User: The target is the alkylated DNA nucleotide flippase Atl1 from Microbacteriaceae.

Target sequence: MAAIPSDDFVSRVLDVVGSIPEGRVMTYGDVAAAFGSRAARAVGQVMSHYGHDQPWWRVIRASGHPPVDHEPEALQHYRAEATPLKWSNDAFRVDLARARYVPGG

Starting nanobody, numbered sequentially: QVQLQESGGGLVQAGGSLRLSCAASERISSFHVMGWYRQAPGKEREFVATIYRDGFTRYADSVKGRFTISRDNAKNTVYLQMNSLKPEDTAVYYCAAARVPAYRGYDYWGQGTQVTVSS

Folding the sequences together gives this model.
Amino acid sequence: MAAIPSDDFVSRVLDVVGSIPEGRVMTYGDVAAAFGSRAARAVGQVMSHYGHDQPWWRVIRASGHPPVDHEPEALQHYRAEATPLKWSNDAFRVDLARARYVPGG
Amino acid sequence: QVQLQESGGGLVQAGGSLRLSCAASERISSFHVMGWYRQAPGKEREFVATIYRDGFTRYADSVKGRFTISRDNAKNTVYLQMNSLKPEDTAVYYCAAARVPAYRGYDYWGQGTQVTVSS
């Protein structure tokens, strides 16, 4: 039987992600670390499969980039939420130094 | 054309129970996810519960322990069992379904069914 993330893992990811305020972000690794996990790739799987009611644009790669193939949609959200961005020519990334959210503190 | 039709709403006293049904015009096993949302007057539509094709469920904090989402593939129906109802649960309840990954939201919505909880 193929391994799938436990219901507990999935629920913890979604709870953390749902707590991220407007204008702030976390990396996939940050989300995992919030409950003591190192499984950043599994967080990505949870987001794509179970994240229908979640602010998916607020979970980003460590490089500052939103989910692959969803940059235009994410940008609309970042502009609406005043999320800090860094621009390089026509490309952007989230300014993690300014936008990074740390749960509980 | 997928159609979703809610039923089972009505007037109930606080502490009571209702079961909502959402009948789909095609096999519900073809959807990746189905869910219930609600909208009270003057408020934004809010998440209540979801059930995924693989059986995973999720609930809003405000309804955990009181509401249960379930499905019957043979009847092409998703249910919302609502127990220990509170006046705050008063809203129009909508059924929704999607075939596509999460980033695009829900593809189909029902017309809604009114639930009114009196004190």

Expert: All structures and outcomes discussed here are computed predictions, plausible but untested by experiment.

User: The first design is Y106M in CDR3, where the binder's tyrosine rests against target H52. How does it fare?

Expert: It ranks lower than the starting design, which remains the template. The model cannot place this variant with confidence. In this setting, methionine may be a poor substitute for a flat ring against the histidine.

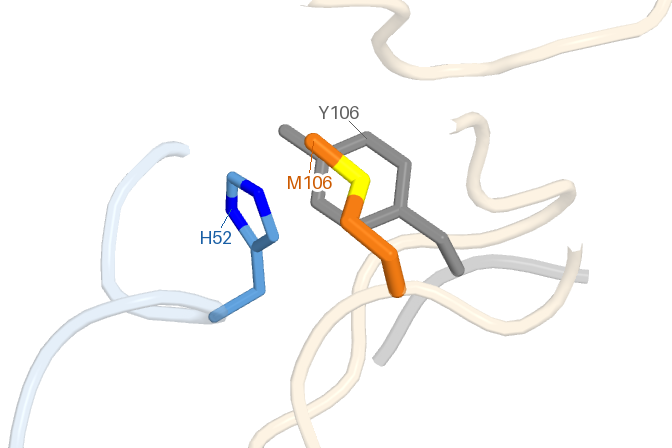
Y106M beside target H52, with the old side chain gray, the new one orange and the target blue. These views use one predicted model apiece and draw its polar contacts as dashes; the description keeps to bonds found in a majority of the models.

User: What about A102L? That CDR3 alanine only grazes target M47, S48, G51 and H52.

Expert: The mutation is predicted to weaken binding. No reliable binding mode emerges, perhaps because leucine needs more room than this stretch of the target allows.

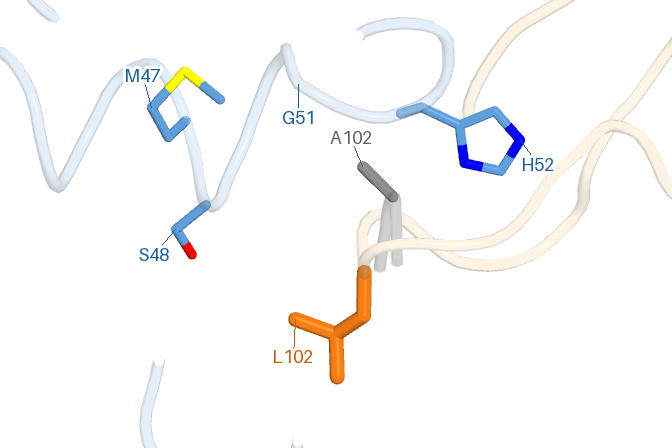
A102L among target M47, S48, G51 and H52.

User: Suppose H32N, V33T and Y52L come together. Binder H32 and Y52 lie against target H49 and Y50 respectively, each hydrogen bonding to its partner's backbone, while binder V33 touches target H52.

Expert: The calculation disfavors the combination. Its placement is uncertain, and although losing two rings could loosen the fit, no single mutation can be blamed.

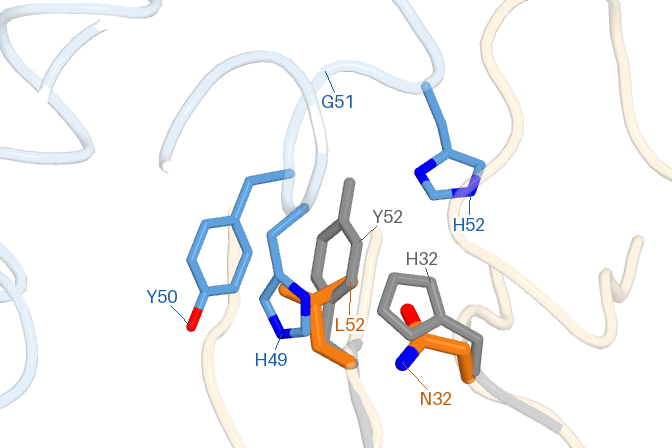
Y52L and H32N, overlaid on the template's pose, near target H49, Y50 and H52.

User: In CDR3, Y103 leans on target W56 and H70. What does Y103M do?

Expert: It is predicted to be deleterious. There is no dependable pose to inspect, but methionine may give up the tyrosine's contacts without offering a polar group to form others.

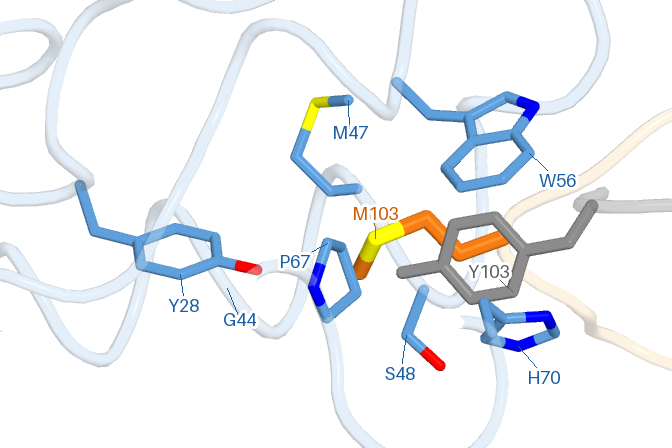
Y103M with surrounding target residues, including Y28, W56 and H70.

User: And V100Y? Binder V100 hydrogen bonds through its backbone to target H52.

Expert: This one is predicted to be neutral, and the template keeps valine. The hydrogen bond disappears and the tyrosine merely brushes target H52, suggesting that neither the bond nor the side chain matters much.

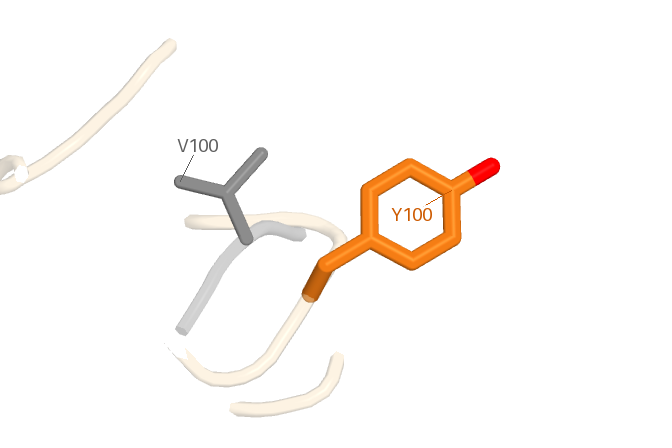
V100Y, with no target residue close enough to be drawn.

User: D54 in CDR2 touches target Y50 and hydrogen bonds to it. How does D54S compare?

Expert: It ranks lower. The complex is poorly defined, possibly because serine is too short to reproduce the aspartate's hydrogen bond.

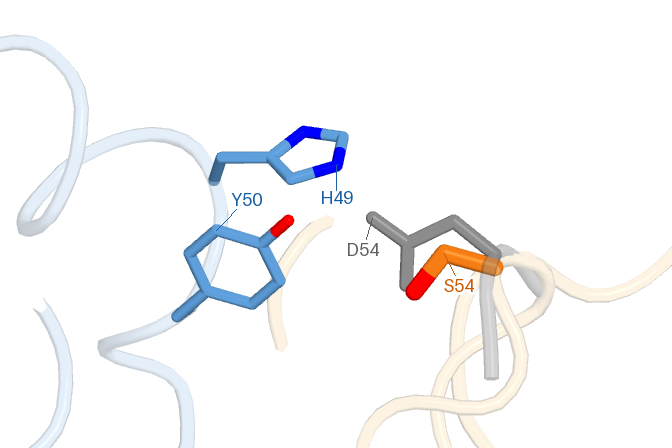
D54S, overlaid on the template's pose, beside target H49 and Y50.

User: What happens with Y52Q, at the CDR2 tyrosine that contacts target Y50 and bonds to its backbone?

Expert: Binding is predicted to weaken, and the model finds no convincing arrangement. Glutamine can form hydrogen bonds, but it probably lacks the reach and broad surface of the tyrosine.

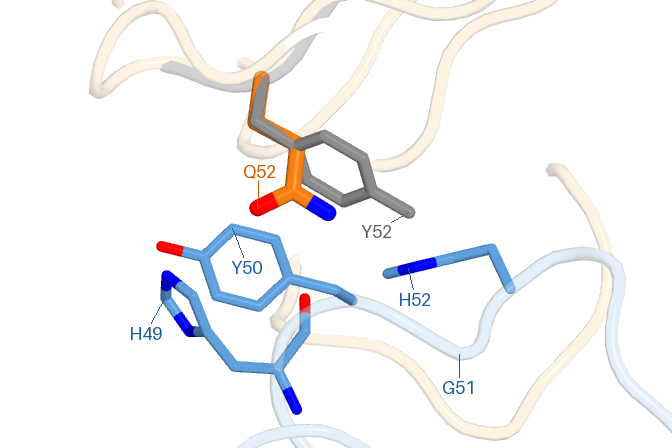
Y52Q, overlaid on the template's pose, near target H49 through H52.

User: Back at the aspartate bonded to target Y50, what about D54Y?

Expert: That design is disfavored by the calculation, with no trustworthy pose. Since both a smaller and a larger hydroxyl-bearing residue rank lower, the compact carboxylate seems the better partner for target Y50.

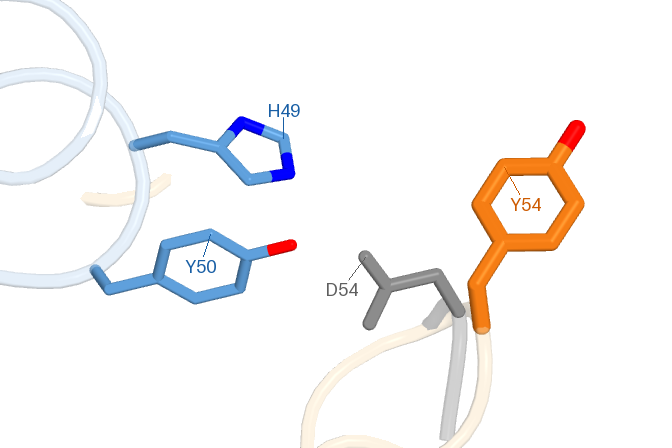
D54Y, overlaid on the template's pose, beside target H49 and Y50.

User: Consider Y52M, F56V and Y103L. Binder Y52 meets target Y50, binder F56 touches target D7, V10 and Y50, and binder Y103 meets target W56 and H70.

Expert: Together they are predicted to be deleterious. The binder's position is unresolved. Trading three aromatic side chains for smaller ones may remove too much contact, though their effects cannot be separated.

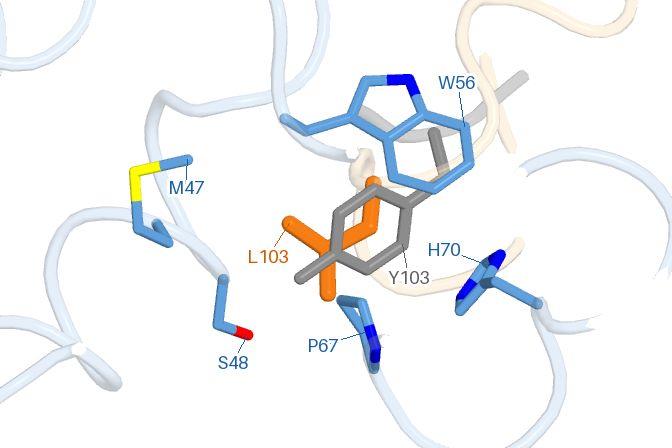
Y103L near target M47, W56, P67 and H70.

User: How about V33H, Y52L and A102H? Binder V33 sits against target H52, binder Y52 bonds to the backbone of target Y50, and binder A102 skims the target around S48.

Expert: This design ranks lower, so the starting sequence is still the template. Its contacts cannot be read reliably. Crowding by the histidines and loss of the tyrosine's hydrogen bond are both possible causes.

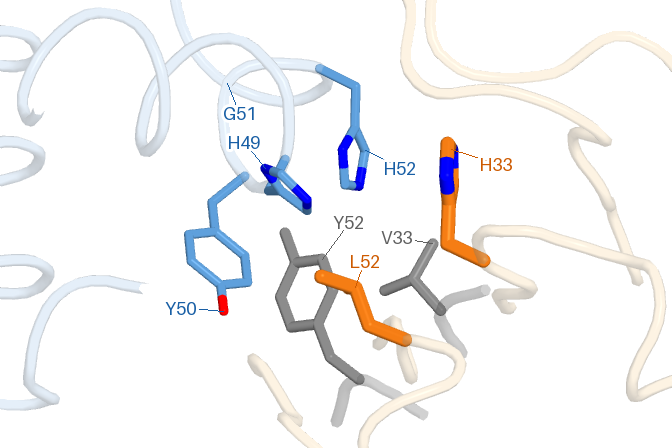
Y52L and V33H near target H49 through H52.

User: What about V100R, Y103Q and Y106M, all in CDR3? Binder V100 and Y106 contact target H52, and binder Y103 contacts target W56 and H70.

Expert: The design ranks far higher and becomes the template, carrying all three mutations forward. Binder Q103 nestles among target Y28, M47, W56 and P67, hydrogen bonding to Y28 and to the backbones of W56 and V59. Binder R100 and M106 make only glancing contact with target H52.

Elsewhere, new hydrogen bonds join binder Y37 to the backbone of target H52, binder T50 to target D53, and the backbones of binder A102 and target S48. Binder F56 leaves target D7 and V10, and binder R58 loses its salt bridge to target D15.

Glutamine's amide both donates and accepts hydrogen bonds, which may suit this pocket, but this design alone cannot assign the credit. Notably, it includes Y106M, which is disfavored by itself.

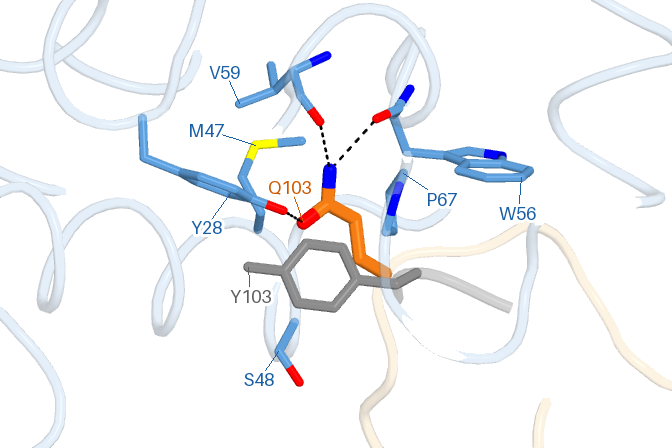
Y103Q, with the old binder overlaid on the new pose, among target Y28, M47, W56, V59 and P67.

User: In this template, binder Y52 still lies against target Y50 and bonds to its backbone. What does Y52N do?

Expert: It is predicted to weaken binding greatly, leaving no well-defined complex. Asparagine, like glutamine, probably cannot supply the ring contact and the distant hydrogen bond together.

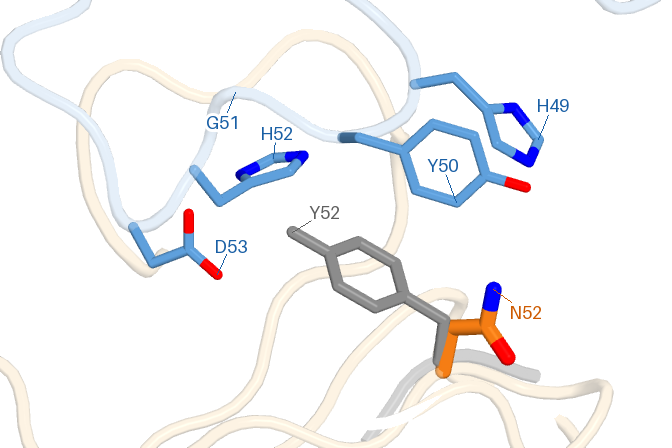
Y52N, overlaid on the template's pose, near target H49 through D53.

User: And Q103Y, restoring tyrosine where the glutamine bonds to target Y28, W56 and V59?

Expert: The calculation strongly disfavors it, and the pose becomes uncertain. Because binder R100 and M106 remain, this isolates Q103 as necessary for the template's predicted advantage. Tyrosine is probably too bulky to sit the same way, and its hydroxyl is unlikely to replace the amide's network.

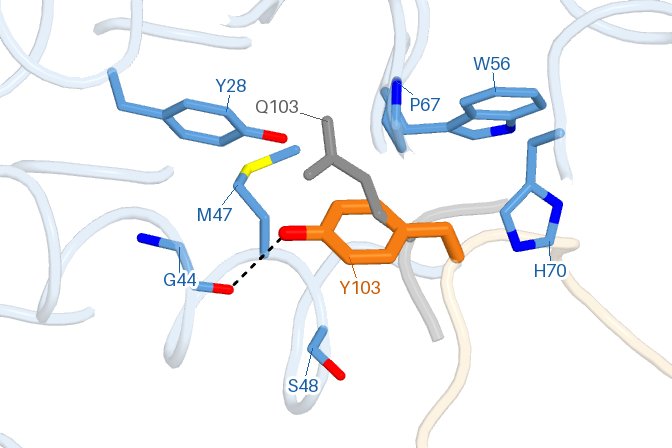
Q103Y among target residues including Y28, M47, W56 and P67.

User: F56 in CDR2 now touches just target Y50. How does F56I do?

Expert: It is predicted to be beneficial and joins the template. Isoleucine keeps the contact with target Y50, while binder A98 and M106 settle against target H52. A more compact hydrophobic residue may let the binder seat more closely, though the local contact alone does not explain the gain.

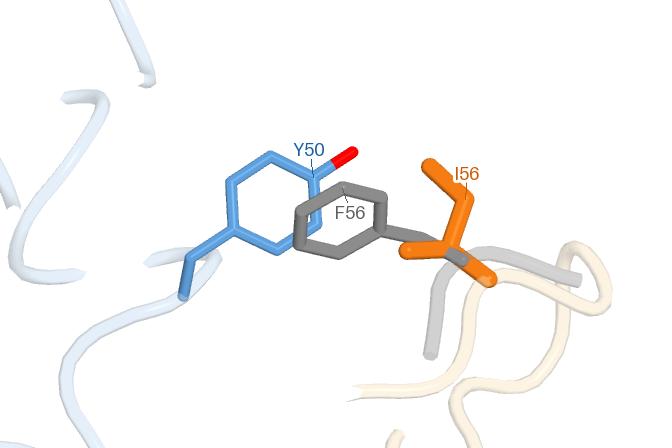
F56I beside target Y50.

User: R104 in CDR3 lies along target W56 and H70. What is the effect of R104D?

Expert: The design ranks lower, so the template is unchanged. Aspartate keeps both contacts and adds hydrogen bonds to target H52 and H70, but it also brings a negative charge close to target E73. That repulsion likely outweighs the new bonds.

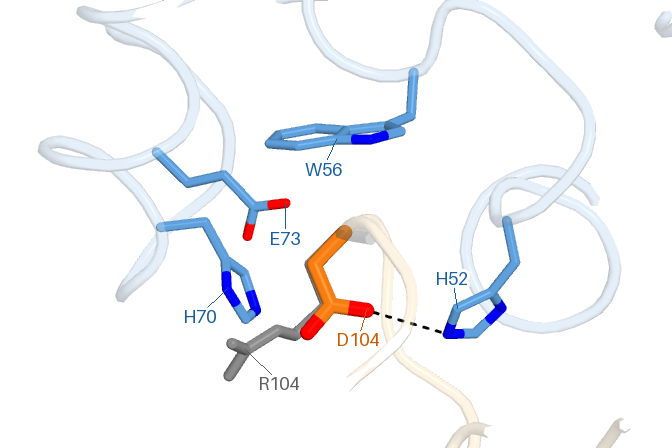
R104D with target H52, W56, H70 and E73.

User: What about R104K, replacing the same arginine beside target W56 and H70?

Expert: Lysine is predicted to strengthen binding and is kept. It touches target H70 but no longer W56. Retaining a positive charge probably suits nearby target E73, although the contacts do not explain why lysine outranks arginine.

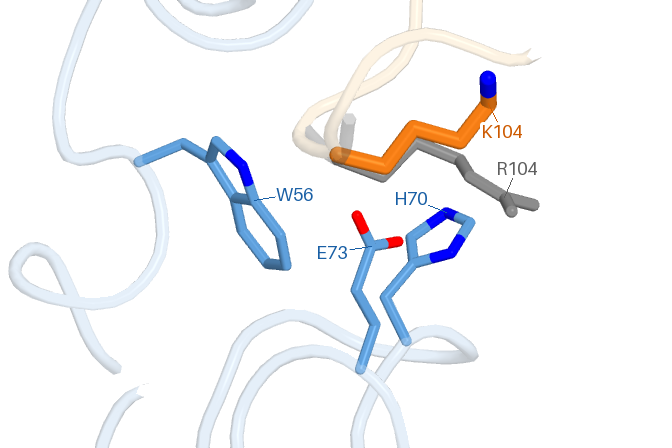
R104K with target W56, H70 and E73.

User: Which design ranks highest overall?

Expert: The one carrying F56I, V100R, Y103Q, R104K and Y106M. It ranks far higher than the start, and its interface is predicted with confidence.

Its sequence is: QVQLQESGGGLVQAGGSLRLSCAASERISSFHVMGWYRQAPGKEREFVATIYRDGITRYADSVKGRFTISRDNAKNTVYLQMNSLKPEDTAVYYCAAARRPAQKGMDYWGQGTQVTVSS

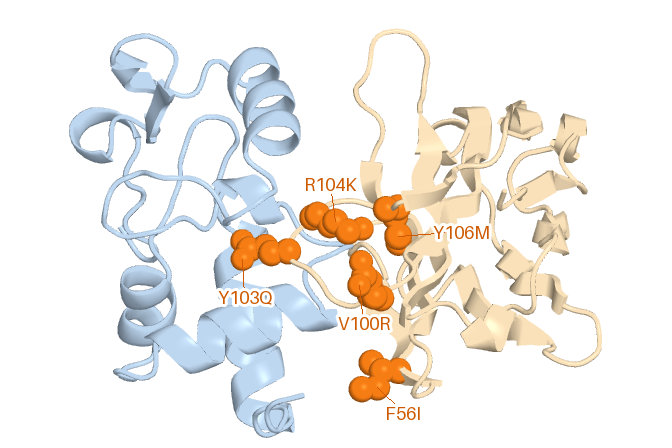
The whole final complex, with the target pale blue, the binder pale orange and the side chains that differ from the start as orange spheres.

User: So what does this target want from a binder?

Expert: The predictions favor two anchors. One is glutamine at binder position 103, bonding to target Y28 and the backbones of W56 and V59. The other is CDR2's grip on target Y50, with tyrosine at binder position 52, aspartate at 54 and a compact hydrophobic isoleucine at 56. They also favor a small residue at 102, where the binder's backbone meets target S48, and a positive one at 104, preferably lysine.

In the final model, binder H32 holds target H49, binder V33, Y37, A98 and M106 surround target H52, and binder F47, T50, Y52 and R58 engage target D53, the last through a salt bridge. Most of these supporting positions are not varied alone, so their preferences are less certain, and neither R100 nor M106 is shown to help the binder by itself.

The predictions argue against replacing binder Y52 or D54, adding bulk at 102, using aromatic or purely hydrophobic side chains at 103, and placing a negative charge at 104, next to target E73.